# Substitutions in a minibinder against a Roseibium protein

The starting design is an 80-residue minibinder whose four helices all touch its target, a putative cytoplasmic protein from Roseibium.

Starting design: MRELREAIHRKLGMKPRSVVVLVELAGEMDDRQLEKLAAYLMREQGEAMGLKPEDYEEILSMLKEARRLYRPIRRHYAGN

Target, possibly one domain of the full protein: MTQTRLRALLNTFFAAFNAGDTAQLSQLVTDDVVLDINQEQRRVGRDAFLAFNALMRQSFKERVCSLRIHVSEDGMRAGAEYKVSGSCAFNLGENGAWSSSAQERYLLSVGSFFELRGNRIARMTAYYNEVDRIARAVPPGAQLPQSARLKQFANQIAA

Co-folded model of the target and the binder:
């Protein structure tokens, strides 16, 4: 696989993400694709990958932009630097009431690495700072993000 | 699903992305694991959210509902 084809594959992947084209996303990953995001529980399998994407789209409106792609000489690995511009559909209502007009907006700087197999993505990582440039810092007393604490708990009960 | 995630956020004070992760985790758990997860959430969020022992059953119920709603989503993409 050429560097040109690998670059085209990744551009197609991010374009499919931005378009919400789930069928195309499905074709671009292996059956056993691995998704590692920050310190979250590892997701394994095309079904888990697509289900997670569906959940995310129900909760957030996200767009990848400022994309820079780096490809390895052997065509088996790649990196990407990009921004994710988004908003959350969940609103924090004052006094317990929900308000749809109080959306949280964010801009994330993300680094991702890709492993390829058979012209498909076999593993994707994504790393970005969860403590944020968005209003409202993590509450006092939190040491790890909640997603990381949930992972630690899930590992403990798997025994 | 949106209404459930909002209820979980309101009851437990979890950020939206953490709620998504919680729903995903609950979707893969059996009843014994969900009971342990509910107890864990009571310990982790109880002080900050003023949770009382009777809240355990509501939290467990929300986790079981999360599992019930998540599994069809996962199944829809099976074999893709």
């Amino acid at each position: 696989m050429t560097q040109t084809r690998l670059r085209a594959l990744l551009n197609t992947f991010f374009a499919a993400f931005n378009a919400g084209d789930t069928a195309q996303l499905s074709q671009l990953v292996t059956d056993d694709v691995v998704l590692d995001i920050n310190q979250e529980q590892r997701r394994v399998g095309r079904d888990a990958f697509l289900a997670f994407n569906a959940l995310m789209r129900q909760s957030f409106k996200e767009r990848v932009c400022s994309l820079r792609i780096h490809v390895s000489e052997d065509g088996m690995r790649a990196g990407a630097e990009y921004k994710v511009s988004g908003s959350c559909a969940f609103n924090l209502g004052e006094n317990g009431a929900w308000s749809s007009s109080a959306q949280e907006r964010y801009l994330l700087s993300v680094g991702s690495f890709f492993e390829l197999r058979g012209n498909r993505i076999a593993r994707m990582t994504a790393y970005y700072n969860e403590v944020d440039r968005i209003a409202r810092a993590v509450p006092p007393g939190a040491q790890l993000p909640q997603s990381a604490r949930l992972k630690q708990f899930a590992n403990q009960i798997a025994a | 699903m949106r209404e459930l995630r909002e209820a979980i956020h309101r009851k437990l004070g979890m950020k939206p992305r953490s709620v998504v992760v919680l729903v995903e985790l609950a979707g893969e758990m059996d009843d014994r694991q969900l009971e342990k997860l509910a107890a864990y959430l009571m310990r982790e969020q109880g002080e900050a959210m003023g949770l009382k022992p009777e809240d355990y059953e509501e939290i467990l119920s929300m986790l079981k509902e999360a599992r019930r709603l998540y599994r069809p989503i996962r199944r829809h993409y099976a074999g893709n």

Binder helix 1 lies against target Q58, F90 and W98. Helix 2 combines hydrophobic contacts with salt bridges to target E40 and R43. Helix 3 follows the target helix carrying R149, F153 and I157, while helix 4 covers the one carrying D47, A51 and L55.

All structures and outcomes here are computed, not measured. Each candidate makes one substitution in the running best, initially the starting design, and is compared with it.

## S18D

What happens when serine in binder helix 2 becomes aspartate?

Predicted affinity rises, and S18D is carried forward. The serine hydrogen-bonds to target Q146, whereas the aspartate only rests against it. The backbone of binder K15 also loses its hydrogen bond to that glutamine, binder V21 leaves target L150, and binder V20 gains target M56. These changes do not clearly explain the improvement.

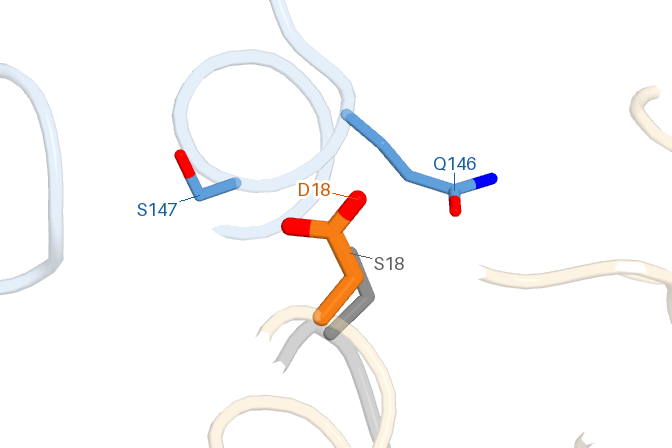
S18D beside target Q146 and S147, with the old side chain gray, the new one orange and target residues blue. Only one of the repeated predictions is pictured each time, with dashes for its possible hydrogen bonds; the description keeps to bonds found in a majority of the models.

## Y77M

How does methionine compare with tyrosine in binder helix 4?

This candidate is predicted to bind worse. The tyrosine spreads across target T22, D47, L50, A51 and A54, while methionine loses T22 and A54. Although binder A78 picks up target D47, a narrow, flexible chain probably covers this surface less well than a broad ring.

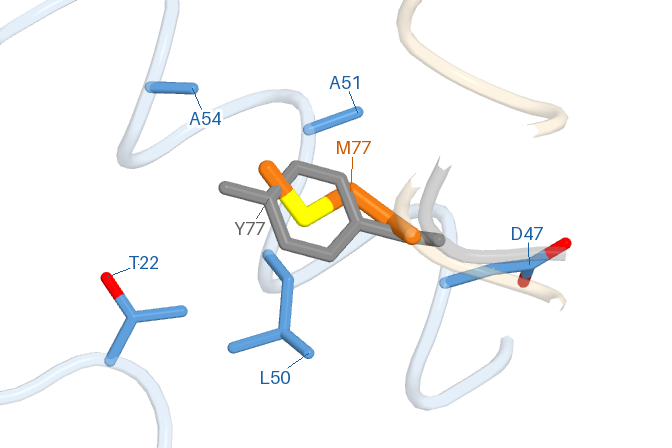
Y77M with target T22, D47, L50, A51 and A54.

## Y70H

What if another helix 4 tyrosine becomes histidine?

Predicted affinity falls sharply. The tyrosine lies against target L55, and a smaller, more polar ring may suit that leucine poorly. The candidate cannot be placed reliably on the target, so its contacts are unknown.

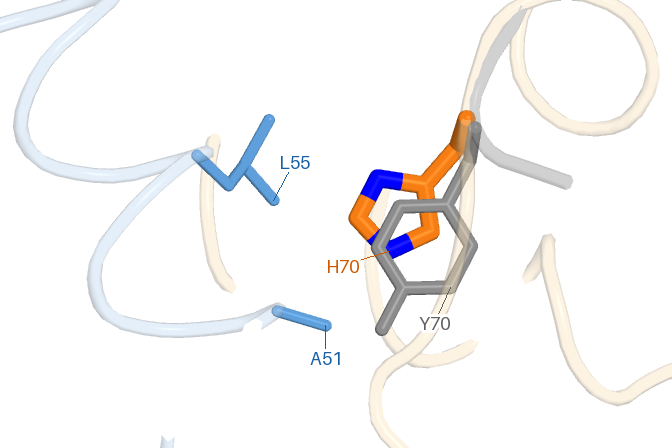
Y70H overlaid on the running best's pose, near target A51 and L55.

## R74Q

What does exchanging arginine for neutral glutamine do in helix 4?

The predicted effect is negative. The arginine touches target D47 and A48 and forms a salt bridge with D47. Glutamine gives these up and only grazes target A51, suggesting that the arginine's charge, reach or both matter.

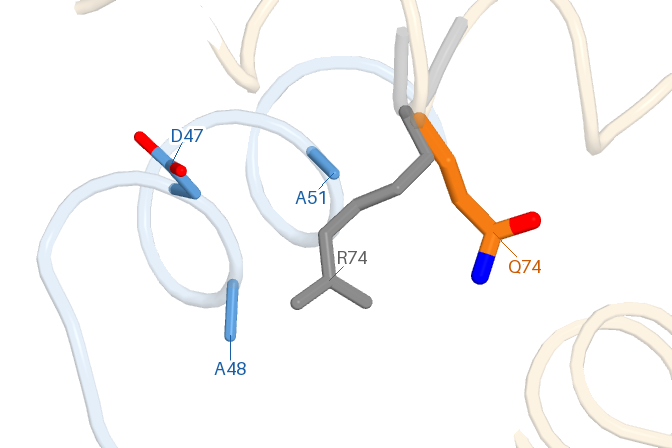
R74Q with target D47, A48 and A51.

## E24L

How does the binder fare with leucine replacing glutamate in helix 2?

It comes out far behind in the prediction. The glutamate forms a salt bridge with target R43, which leucine cannot do. Losing that pair is a plausible cause, though no dependable pose shows where the leucine goes.

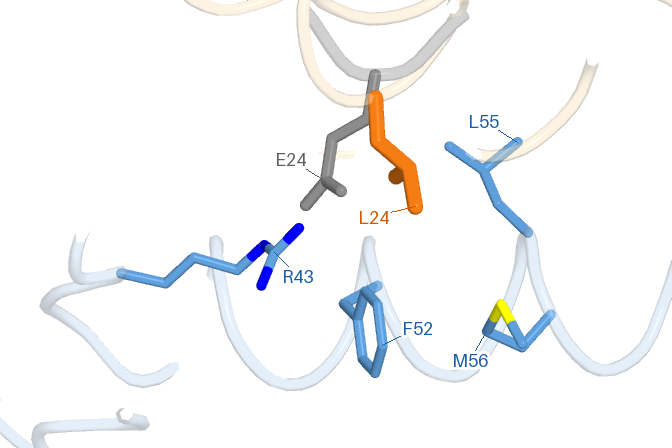
E24L with target R43, F52, L55 and M56.

## E24K

What about lysine at the same position?

Predicted affinity is much lower, and the binder's placement is again uncertain. In the existing pose, lysine would bring a positive charge toward target R43, turning attraction into repulsion. Both substitutions here point to a need for the acidic partner.

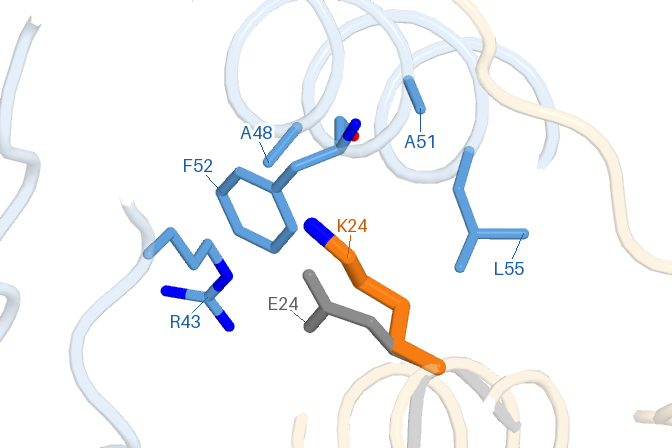
E24K overlaid on the running best's pose, near target R43, F52 and L55.

## R74H

How does histidine perform in place of the helix 4 arginine?

The candidate comes out behind in the prediction. Histidine hydrogen-bonds to target D47 and touches target A51, and binder E24 gains target L55, but the salt bridge to D47 is gone. A hydrogen bond from a mostly neutral ring appears not to replace a charged pair.

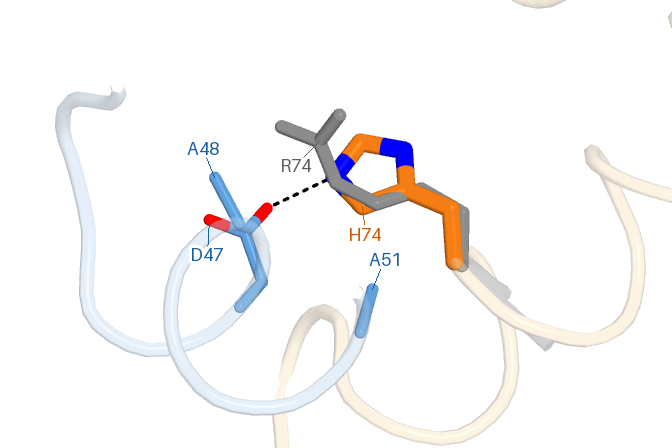
R74H beside target D47, A48 and A51.

## I73H

What follows when the neighboring isoleucine becomes histidine?

The predicted effect is strongly negative. Isoleucine meets the methyl group of target A51, a simple hydrophobic match. A polar ring may fit poorly there, although the new pose is too uncertain to confirm this.

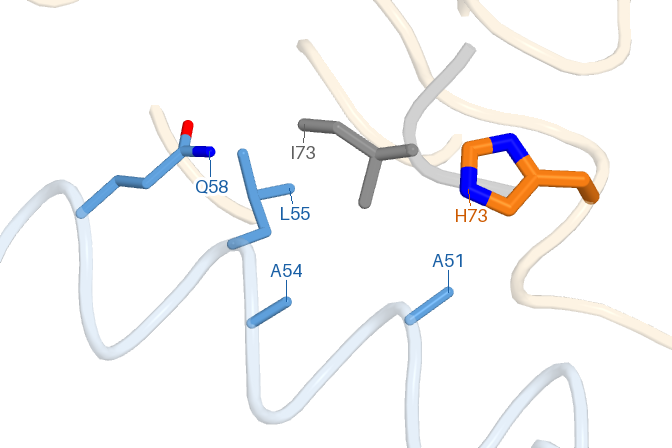
I73H overlaid on the running best's pose, near target A51, A54, L55 and Q58.

## R5L

How does the binder fare with leucine replacing arginine in helix 1?

It is predicted to bind better, so R5L joins S18D in the running best. The arginine hydrogen-bonds to target S59 and the backbone of target Q58, while leucine settles against target F90. Binder R2 takes over the backbone hydrogen bond, and binder M1 also reaches Q58. The gain may come from adding a hydrophobic contact while a neighbor supplies the polar one. Farther away, binder D18 and L22 lose contacts and binder M29 gains target A154.

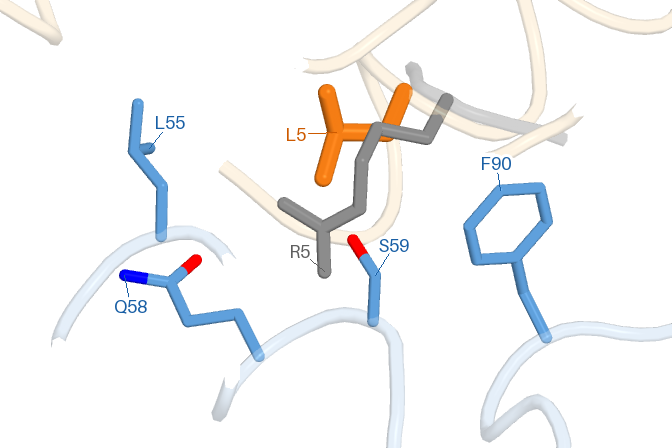
R5L with target L55, Q58, S59 and F90.

## V21I

What does lengthening valine to isoleucine do in helix 2?

Predicted affinity is higher, and the running best becomes R5L/S18D/V21I. Both side chains touch target E40. Elsewhere, binder R17 no longer sits close to the like-charged target R43, binder E6 gains target N91, and binder D18 regains target Q146, while binder V20 loses target F52 and M56. Reduced repulsion may help, but the contacts single out no cause.

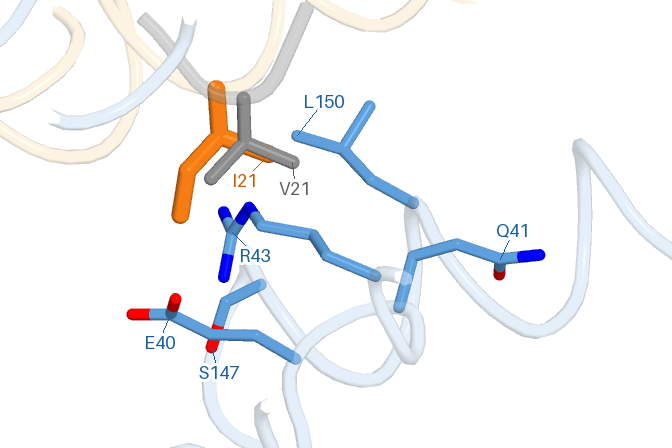
V21I with target E40, Q41, R43, S147 and L150.

## R74E

What happens with glutamate at binder position 74?

Predicted affinity falls steeply. The salt bridge to target D47 gives way to a glancing contact between like charges. Binder I73 and Y77 both lose target A51, and Y77 also loses target A54, as though repulsion loosens helix 4. Removing the positive charge is costly and reversing it costs more, which fits an electrostatic explanation.

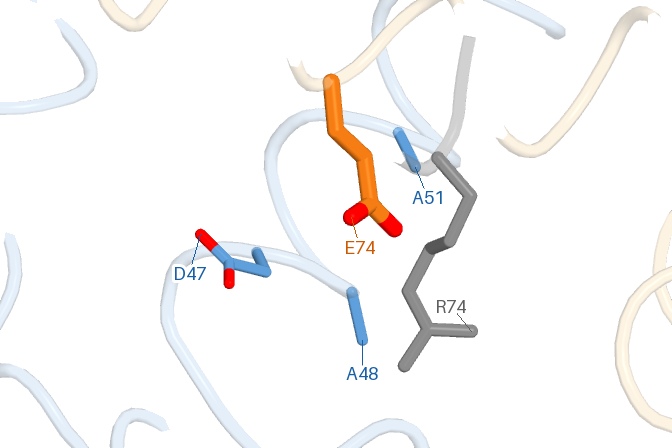
R74E near target D47, A48 and A51.

## H9V

How does valine compare with histidine in helix 1?

Predicted affinity is about the same, and the running best keeps histidine. Its ring touches target L92 and W98, whereas valine touches target F90. Along with gains and losses elsewhere, this looks like an even trade within a hydrophobic patch.

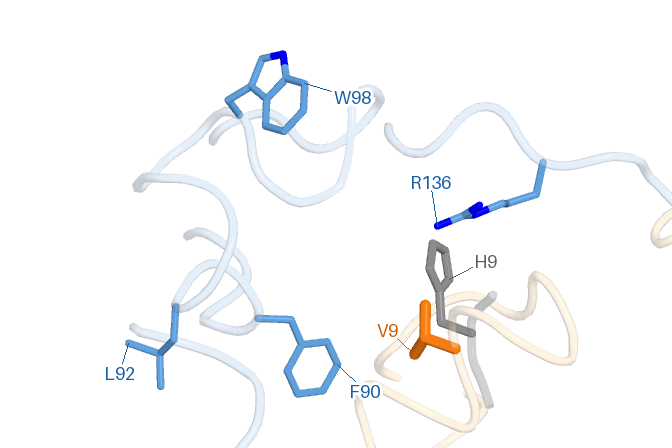
H9V with target F90, L92, W98 and R136.

## L37K

What if a leucine in helix 3 becomes lysine?

The candidate comes out roughly level in the prediction and is not kept. Leucine leans on target F153, while lysine finds no lasting partner. The binder shifts, losing some contact with target Q146 and I157, and its Y70 gains a hydrogen bond to the backbone of target F52. That bond may offset the losses.

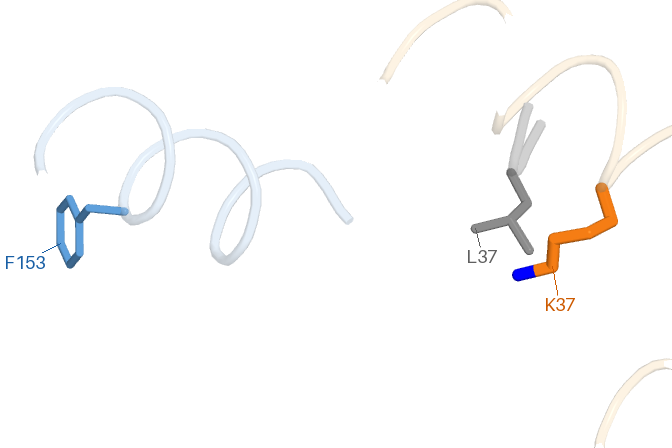
L37K beside target F153.

## I73F

What does phenylalanine do at position 73 in helix 4?

Predicted affinity is lower. The ring keeps isoleucine's contact with target A51 and extends to target A54 and L55. However, binder V23 loses target L55 and binder Y77 loses target D47, so the extra bulk may displace its neighbors. Together with I73H, this suggests that the site prefers an aliphatic side chain to a ring.

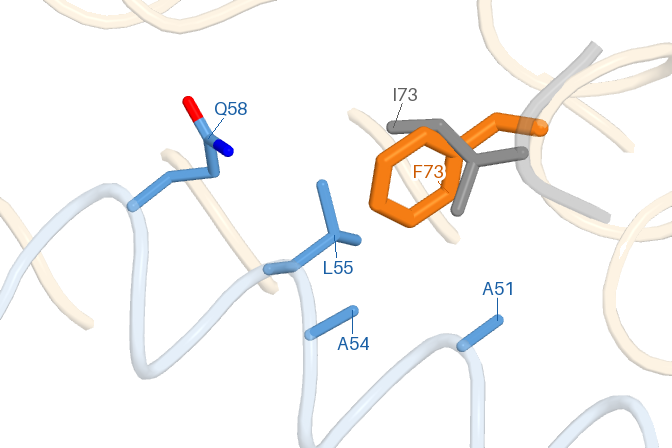
I73F with target A51, A54, L55 and Q58.

## E44F

What comes of replacing a helix 3 glutamate with phenylalanine?

The predicted effect is about neutral, and glutamate stays. Its salt bridge with target R149 is exchanged for a ring lying against that arginine. Aromatic rings can interact favorably with arginine, which may make up for the lost charge pair.

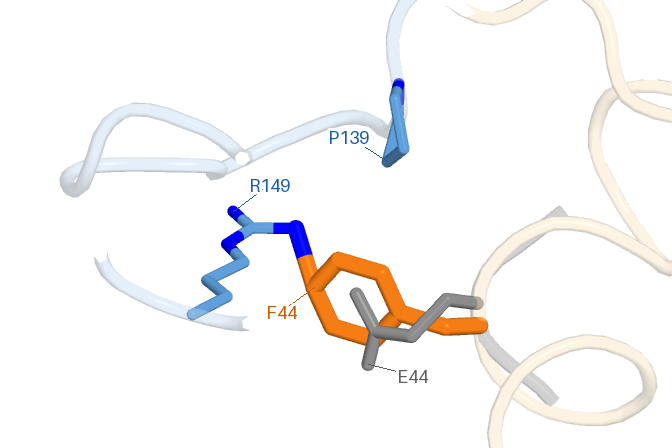
E44F with target P139 and R149.

## Q33F

How does phenylalanine compare with glutamine earlier in helix 3?

Predicted affinity hardly changes, so glutamine is retained. Either residue rests against target I157, and binder R17 gains target M56 in the candidate. The ring finds no new partner, which may be why its hydrophobicity brings no clear benefit.

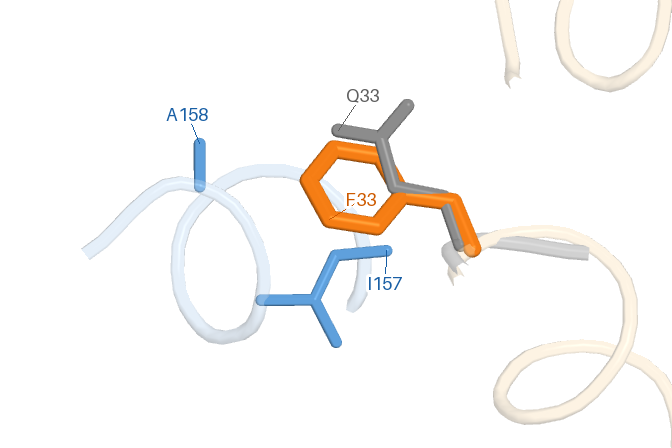
Q33F with target I157 and A158.

## D18T

What happens when the aspartate introduced in helix 2 becomes threonine?

This candidate is predicted to bind worse, and aspartate stays. Both residues touch target Q146, so the direct contact does not explain the difference. Among other changes, binder R17 again approaches target R43 and binder E6 loses target N91. Since aspartate outperforms both serine and threonine, its charge may help, though it forms no salt bridge with the target.

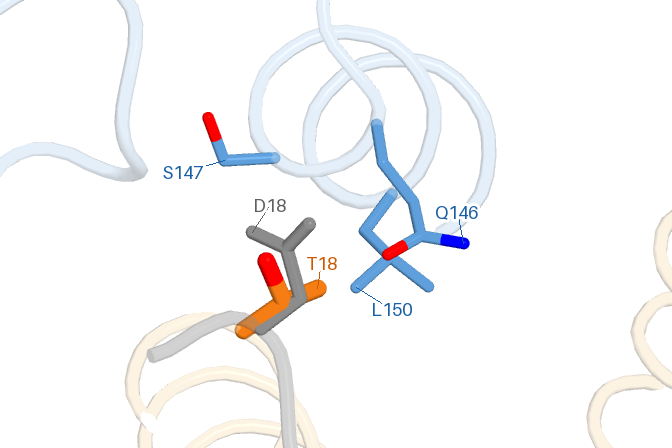
D18T with target Q146, S147 and L150.

## R5L/S18D/V21I

The best design overall carries R5L/S18D/V21I. It is predicted to bind far better than the starting design, and its interface is modelled with confidence.

Final design: MRELLEAIHRKLGMKPRDVVILVELAGEMDDRQLEKLAAYLMREQGEAMGLKPEDYEEILSMLKEARRLYRPIRRHYAGN

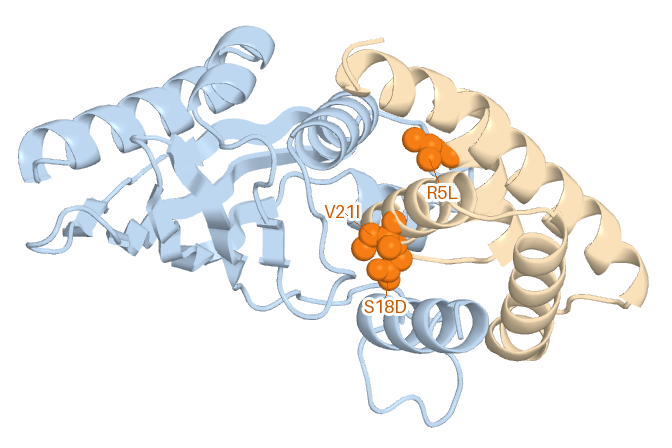
The final complex, with the target pale blue, the binder pale orange and the R5L/S18D/V21I side chains as orange spheres.

## What this target wants from a binder

The predictions favor complementary charges: glutamate at binder position 24 for target R43, and arginine at 74 for target D47. Along the target's A51 and L55 surface, they favor tyrosines at binder positions 70 and 77 with isoleucine at 73 between them. They also prefer leucine at binder position 5 against target F90 and, for less clear reasons, aspartate at 18 and isoleucine at 21. Binder P16 sits among target F60, C88, F90 and L92, and binder R17 pairs with target E40, but neither position is tested.

Binder positions 9, 33, 37 and 44 each tolerate the one alternative tried. The predictions argue against removing or reversing the charges at 24 and 74, placing histidine at 70 or 73, trading the ring at 77 for methionine, or using a small hydroxyl side chain at 18. They also disfavor phenylalanine at 73, where wider contact for one residue comes with losses for its neighbors.